User: The target is an Arm DNA-binding domain-containing protein from Bacteroides ovatus: MRQTFSLLFFLKKRQNHMEGLHPIMVRITINGESTEVSTGQKSLIANWNIRLHQCVGSSAKQTNLFLKSIRFRLNQIYYQQTLYGQMTTSKKVRDTFTGADKKCIIYYRYLNCIMRV

The starting binder is this nanobody: QVQLVESGGGSVQAGGSLRLSCAASGSISDDYLMAWFRQAPGKGREGVAVIGSAGYVRDAVKGRFTISQDNAKNTLYLQMNSLKPEDTAMYYCAAVRVAYRGISGGGASGFDYWGQGTQVTVSS

The two are predicted to dock like this:
């Protein structure tokens, strides 16, 4: 009955490439199984702190607030999917986060559904 | 140190309504996730509702219970309508800080802070 849940934000970098904006990803790990999804945010390598898993520098505040909102939304999804003590998976959390679980996209218009939170 | 205090419980006839409140104090912040659980005599604690953009409630109470949180984010509510005798239980407010990794399973095991509970009794 043990279930672990963790999130890790990281840059998706090309090897030996130090320039340009790189996508910020989140790795969702549940019980040792991982999936990765784009946050829709990007950062220069120089502006990303690997140990803190967030942006640094004078313009980092807005990006880091957005990443915090994604962390909170992913936690909401996890606790909603496990409310009865049942198991979930990183894929199920990802699919709910992205809307790929076939929920109607009209939630975006009517209920302010967050597709890229 | 997060402290949770429930109120609003009581006795009501079937079909009636109650509104539960949970006042949160101490080191609580906007990165805490809050939920309602309930426990009937001889049963385990079961999840009732978790706060979110649309609010999630368990199937047995869908359409009857609504979870909400006020603008100050220090008070969680559970509006309970069309109450039934099977809703009789001790109701608990729970919280967890989402900035930390969870290690134990889902449901009640995923929450670190608990109130003392408020009794709801629904008679026929």
């Amino acid at each position: 009955m043990r279930q672990t849940f963790s999130l890790l934000f990281f840059l998706k970098k090309r090897q030996n490439h130090m320039e340009g904006l790189h996508p910020i990803m989140v790795r969702i790990t549940i019980n040792g199984e991982s999936t990765e999804v784009s946050t829709g945010q990007k950062s220069l390598i120089a502006n990303w702190n690997i140990r803190l898993h967030q942006c640094v520098g004078s313009s980092a505040k807005q990006t880091n607030l957005f990443l915090k909102s994604i962390r909170f939304r992913l936690n909401q999804i996890y606790y909603q999917q496990t409310l009865y003590g049942q198991m979930t998976t990183s894929k199920k959390v990802r699919d709910t986060f992205t809307g790929a679980d076939k929920k109607c996209i009209i939630y975006y218009r009517y209920l302010n559904c967050i597709m890229r939170v | 140190q997060v402290q949770l205090v429930e109120s609003g419980g009581g006795s009501v006839q079937a079909g009636g309504s109650l509104r539960l409140s949970c006042a949160a104090s101490g080191s609580i912040s906007d990165d805490y996730l809050m939920a309602w659980f309930r426990q009937a005599p001889g049963k385990g604690r079961e999840g009732v509702a978790v706060i979110g953009s649309a609010g999630y409630v368990r199937d047995a109470v869908k359409g009857r219970f609504t979870i909400s949180q006020d603008n100050a984010k220090n008070t969680l509510y559970l509006q309970m309508n069309s109450l039934k005798p099977e809703d009789t239980a001790m109701y608990y407010c729970a919280a967890v800080r989402v900035a930390y990794r969870g290690i134990s399973g889902g449901g009640a095991s995923g929450f670190d802070y608990w109130g003392q509970g408020t009794q709801v009794t629904v008679s026929s």

Where do they meet?

Reply: Mainly on a helical face of the target bearing F72, Q76, Y79 and Q80, and on the following loop at L83 and Y84. The binder's CDR3 also reaches a target strand at F5 and S6. Numbering is sequential along each chain, with no antibody scheme. All structures and binding outcomes here are computed, not measured.

User: Is G55P+R101S+I103A bad news for binding?

Reply: Neither good nor bad, as predicted, so the starting design stays the reference, our best so far. In CDR3, A103 gains packing and a backbone hydrogen bond with target F5, while S101 loses the arginine's packing against target S6. These may offset each other. CDR2 position 55 has no lasting contact either way.

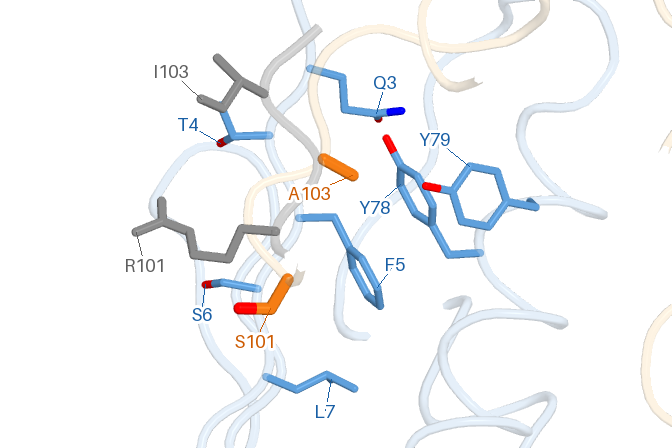
I103A and R101S near target Q3 to L7, Y78 and Y79, with old side chains gray, new ones orange and target residues blue. In every panel, a dashed line is a polar contact in that particular model; the text follows the consensus of the predictions, so the two can differ.

User: Any binding penalty from S53N+Y100G+I103T?

Reply: None; it's a predicted bonus, and this mutant becomes the reference. Where I103 only grazed the target strand, T103 packs against target F5, pairs with its backbone and hydrogen-bonds to target Y79. G100 adds a backbone bond to target R71, while N53 touches only lightly. Binder R101 and G105 also pair with target L7 and Q3. Better strand pairing may explain the gain, but no mutation is isolated.

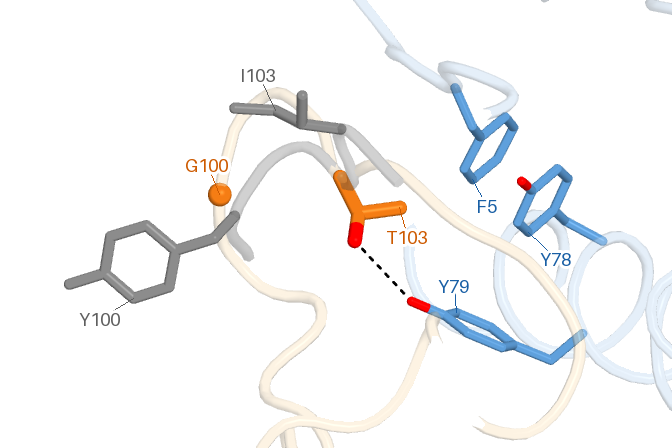
I103T and Y100G with target F5, Y78 and Y79, the old binder laid onto the new pose.

User: How does V57F+R58K+G102R+F111L compare with the reference in affinity?

Reply: It falls far short in the prediction. In the reference, R58 rests against target Y84 and F111 against target Y79, while V57 and G102 make glancing contacts. The mutant cannot be placed reliably, so its contacts offer no explanation.

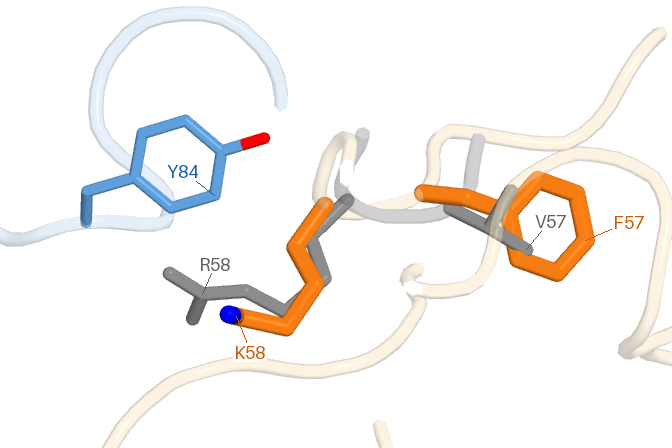
R58K and V57F near target Y84, the mutant laid onto the earlier pose.

User: Does R58L alone strengthen, weaken or preserve binding?

Reply: Weakens, by this estimate. Leucine in this CDR2 position still meets target Y84, but binder L33 loses its packing with target F72. Arginine's long, charged side chain may suit the tyrosine ring better.

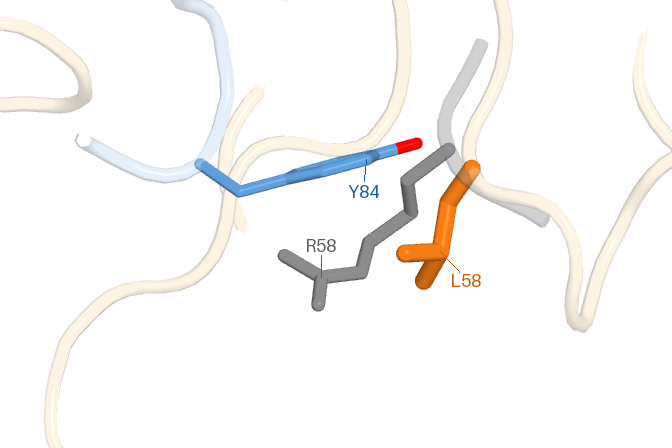
R58L beside target Y84.

User: Is G52E bad news?

Reply: Yes, for predicted binding. The CDR2 glycine only brushes target Q76 and Q80, whereas glutamate packs against Q76 and forms a salt bridge with target R73. Those gains don't explain the decline; perhaps stripping water from the charge costs more than they return.

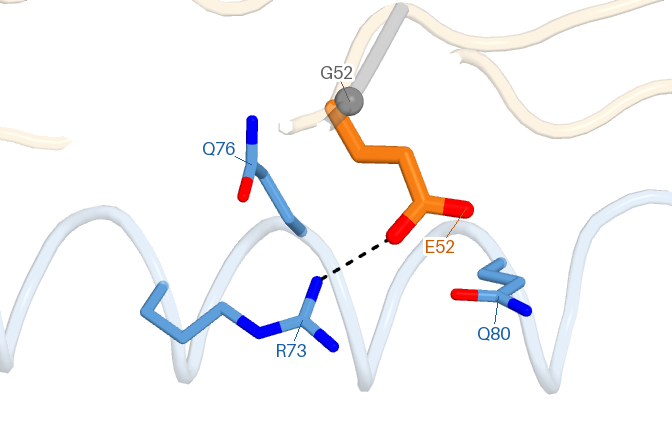
G52E with target R73, Q76 and Q80.

User: Any penalty from Y32F+G105S+S109I+F111W?

Reply: Yes, a large predicted penalty. S105 loses the glycine's backbone bonds to target Q3 and Y78, and binder R101 no longer pairs with target L7. W111 still meets target Y79, and positions 32 and 109 have little contact before or after. Disturbed CDR3 pairing is a plausible cause.

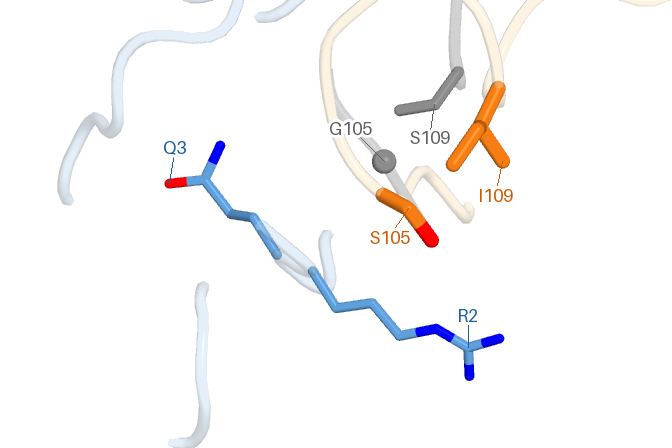
G105S and S109I near target R2 and Q3.

User: How does N53D+A54P+G106A+G107V compare with the reference?

Reply: It falls short in modelled affinity. The binder shifts, and its residues 106 and 107 leave the neighborhood of target T82 to skim the strand. Backbone bonds from binder 105, 107 and 110 to target Y78, T82 and Y79 disappear. In CDR2, D53 and P54 only graze target Q76, though I51 gains a bond to it. The CDR3 turn may need glycine's flexibility.

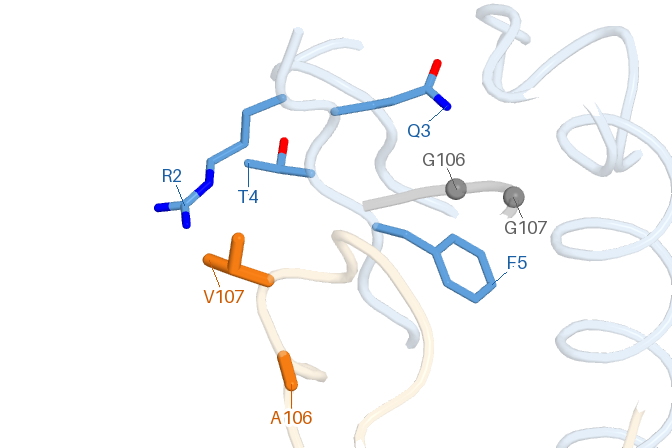
G107V and G106A with target R2 to F5, the old binder laid onto the new pose.

User: What is your estimate for G107I: stronger, weaker or unchanged?

Reply: Much weaker, by this prediction. Isoleucine packs against target Y79, but the backbone bond to target T82 goes, as does binder G105's bond to target Y78. A branched side chain probably prevents the close approach that glycine allows.

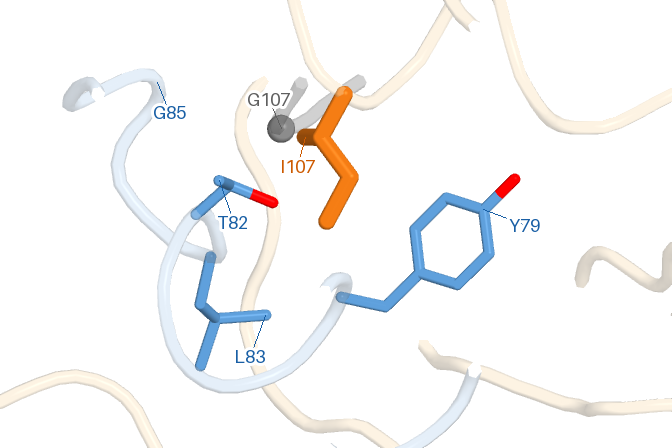
G107I among target Y79, T82, L83 and G85.

User: Is D30S+Y56F+G102R+G106P bad news?

Reply: No, it's predicted good news, and this becomes the reference. P106 nestles against target T82, G85, Q86 and M87, where glycine made only light contact. The backbones of R102 and G100 pair with target F5 and L7, and A99 bonds to target N75, although binder R101 and G105 lose their strand pairing. S30 gives up a salt bridge to target K68, and F56 keeps its packing with target Q80. Proline may both fill space and stiffen CDR3, but the credit belongs to the set.

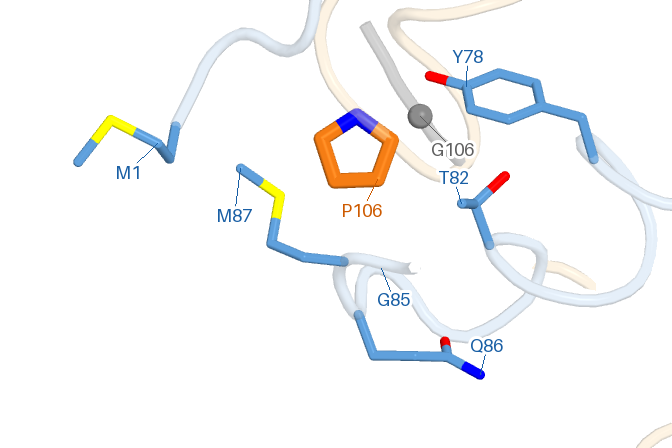
G106P with target M1, Y78, T82, G85, Q86 and M87.

User: Any penalty from R101D?

Reply: Yes, a computed penalty. Arginine lay against target S6; aspartate instead meets target H53 and forms a salt bridge with target R71. Despite new bonds elsewhere, binder A99 and G100 lose their backbone bonds to target N75 and L7. The charge seems to draw CDR3 out of alignment.

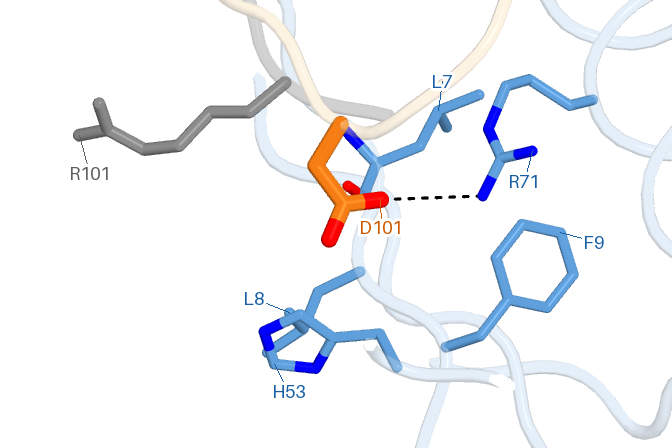
R101D with target L7, L8, F9, H53 and R71, the old binder laid onto the new pose.

User: How does F111Q measure up to the reference?

Reply: Its predicted affinity falls short. Phenylalanine packs against target Y79, while glutamine finds no stable partner. The binder shifts: V50, F56 and R58 lose packing with target L83, Q80 and Y84, and binder E46 and G47 meet Y84 instead. The ring probably helps set the binder's orientation.

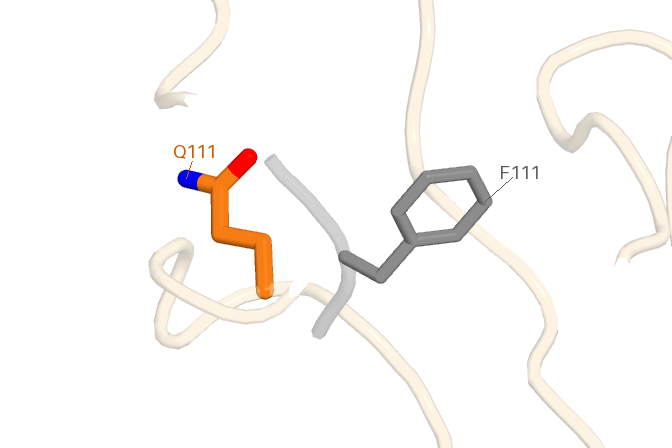
F111Q, the old binder laid onto the new pose.

User: Does A99S strengthen, weaken or preserve binding?

Reply: Preserves it, by this estimate, and A99 stays. Both residues bond to target N75 through the backbone, so the added hydroxyl appears to contribute little.

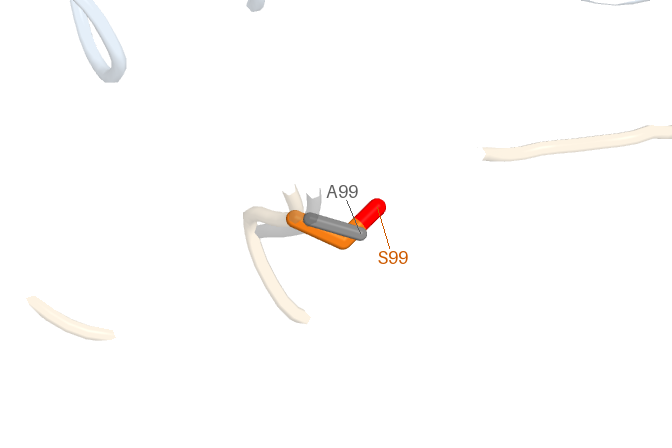
A99S, with no target residue near enough to draw.

User: Is G100Y bad news?

Reply: No, good news for modelled binding, and this is the new reference. Tyrosine keeps the backbone bond to target L7 and adds packing against target F9, H53 and R71, whose flat groups suit an aromatic ring. The same tyrosine had no stable contact in the starting design, which suggests that the intervening mutations have brought it within reach.

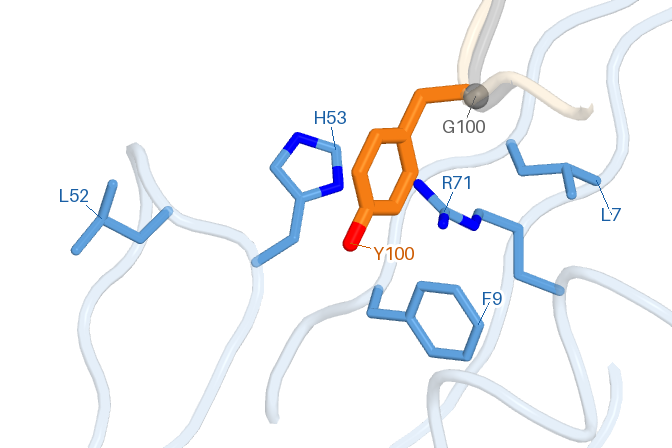
G100Y with target L7, F9, L52, H53 and R71.

User: Any penalty from R101S by itself?

Reply: None predicted, and no bonus either, so R101 stays. Serine lies against target S6 as arginine does. Binder R102 gains a hydrogen bond to target Y79, while binder D31 loses its salt bridge to target K68. Position 101 apparently needs no positive charge, though aspartate fares worse.

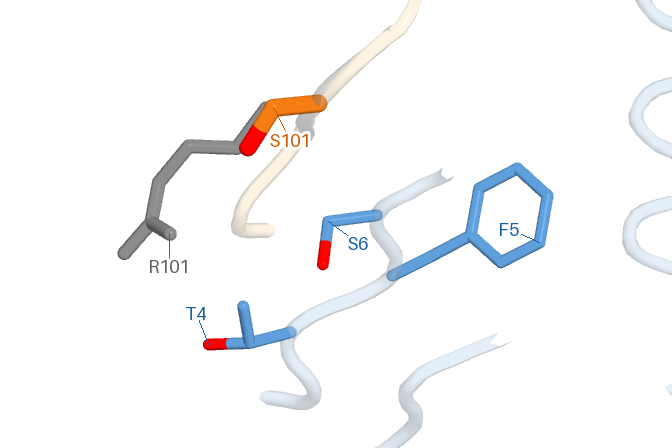
R101S beside target T4, F5 and S6.

User: How does V98A+Y100H+R102K+G110D compare?

Reply: It falls far short of the reference in predicted affinity, and no reliable placement emerges. In the reference, V98 packs against target F72 and N75, Y100 and R102 pair with the target strand, and G110 skirts target Y79. Smaller side chains at 98 and 100, or a charge at 110, could hurt, but their effects can't be separated.

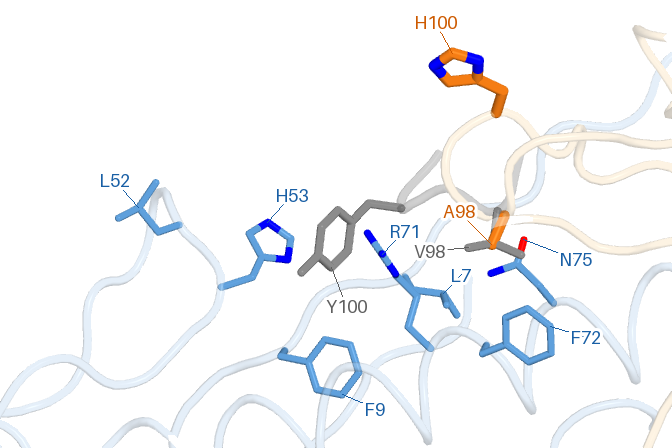
Y100H and V98A near target residues including F9, H53, R71, F72 and N75, the mutant laid onto the earlier pose.

User: On this reference, does G107I strengthen, weaken or preserve binding?

Reply: Weakens it greatly, by this estimate. Isoleucine packs against target Y79, T82, L83 and G85, yet again loses the backbone bond to T82. Binder F37 and R58 also lose contacts with target L83 and Y84. In both backgrounds, added packing seems a poor substitute for glycine's geometry.

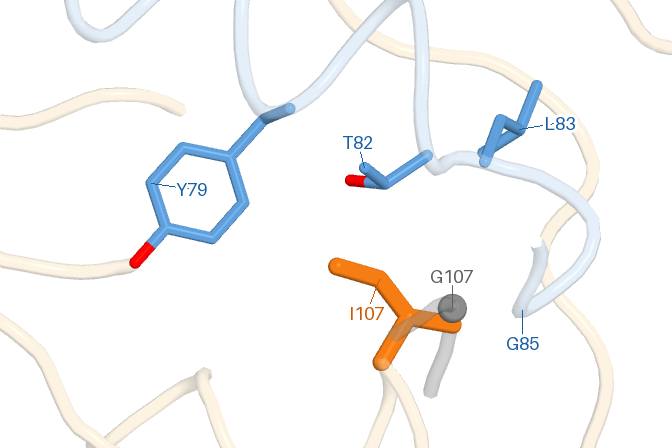
G107I with target Y79, T82, L83 and G85.

User: Is S29T bad news?

Reply: Neither good nor bad in the prediction, so S29 stays. Neither residue makes lasting target contact from this CDR1 position. Binder P106 loses its packing with target T82, at no evident cost.

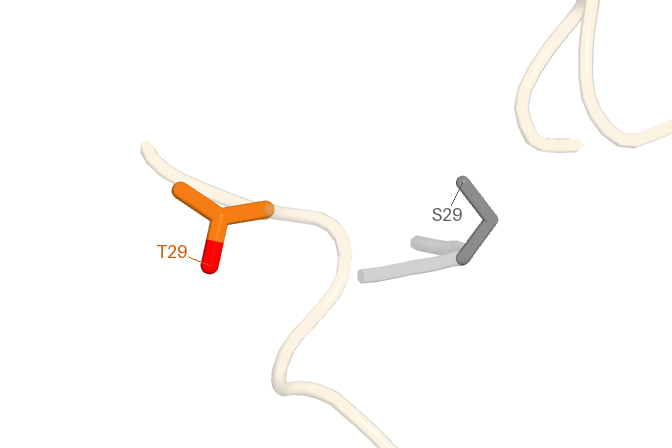
S29T, the old binder laid onto the new pose.

User: Any penalty from S30D?

Reply: None expected, and no bonus, so S30 stays. Serine brushes target F72; aspartate also brushes target K68 without recovering its original salt bridge, and binder D31 loses its own. Charge pairing here appears dispensable.

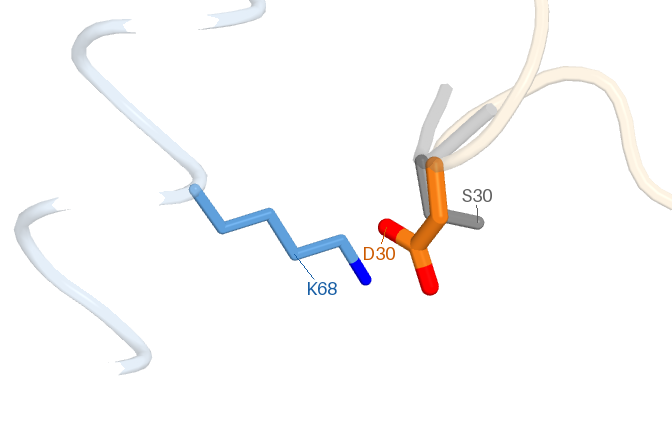
S30D near target K68.

User: Which design is best overall?

Reply: The one carrying D30S+S53N+Y56F+G102R+I103T+G106P, with Y100 restored. It is predicted to bind far better than the start, with a confidently modelled interface.

Its sequence is: QVQLVESGGGSVQAGGSLRLSCAASGSISSDYLMAWFRQAPGKGREGVAVIGNAGFVRDAVKGRFTISQDNAKNTLYLQMNSLKPEDTAMYYCAAVRVAYRRTSGPGASGFDYWGQGTQVTVSS

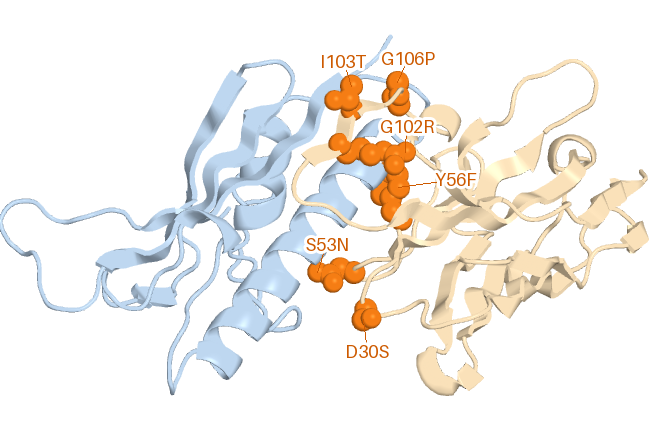
The final complex, target pale blue and binder pale orange, with side chains that differ from the start as orange spheres.

User: What does this target want from a binder?

Reply: The predictions favor hydrophobic cover for the target helix and the loop after it: binder L33, V96 and an aromatic F111 on target Y79, V98 on target F72, and F37, V50 and F56 on target L83. At binder 58, facing target Y84, arginine does better than leucine.

They also favor a CDR3 whose backbone pairs with target Q3, F5 and L7, with tyrosine at 100 against target F9, H53 and R71, and glycine at 107 bonded to target T82. Threonine at 103 and proline at 106 fit this arrangement, though each arrives with other mutations. Binder positions 29, 30 and 99 tolerate the small changes tried, and 101 accepts serine.

They disfavor bulk at 107, glutamine at 111, glutamate at 52 and aspartate at 101, even though both acids form new salt bridges.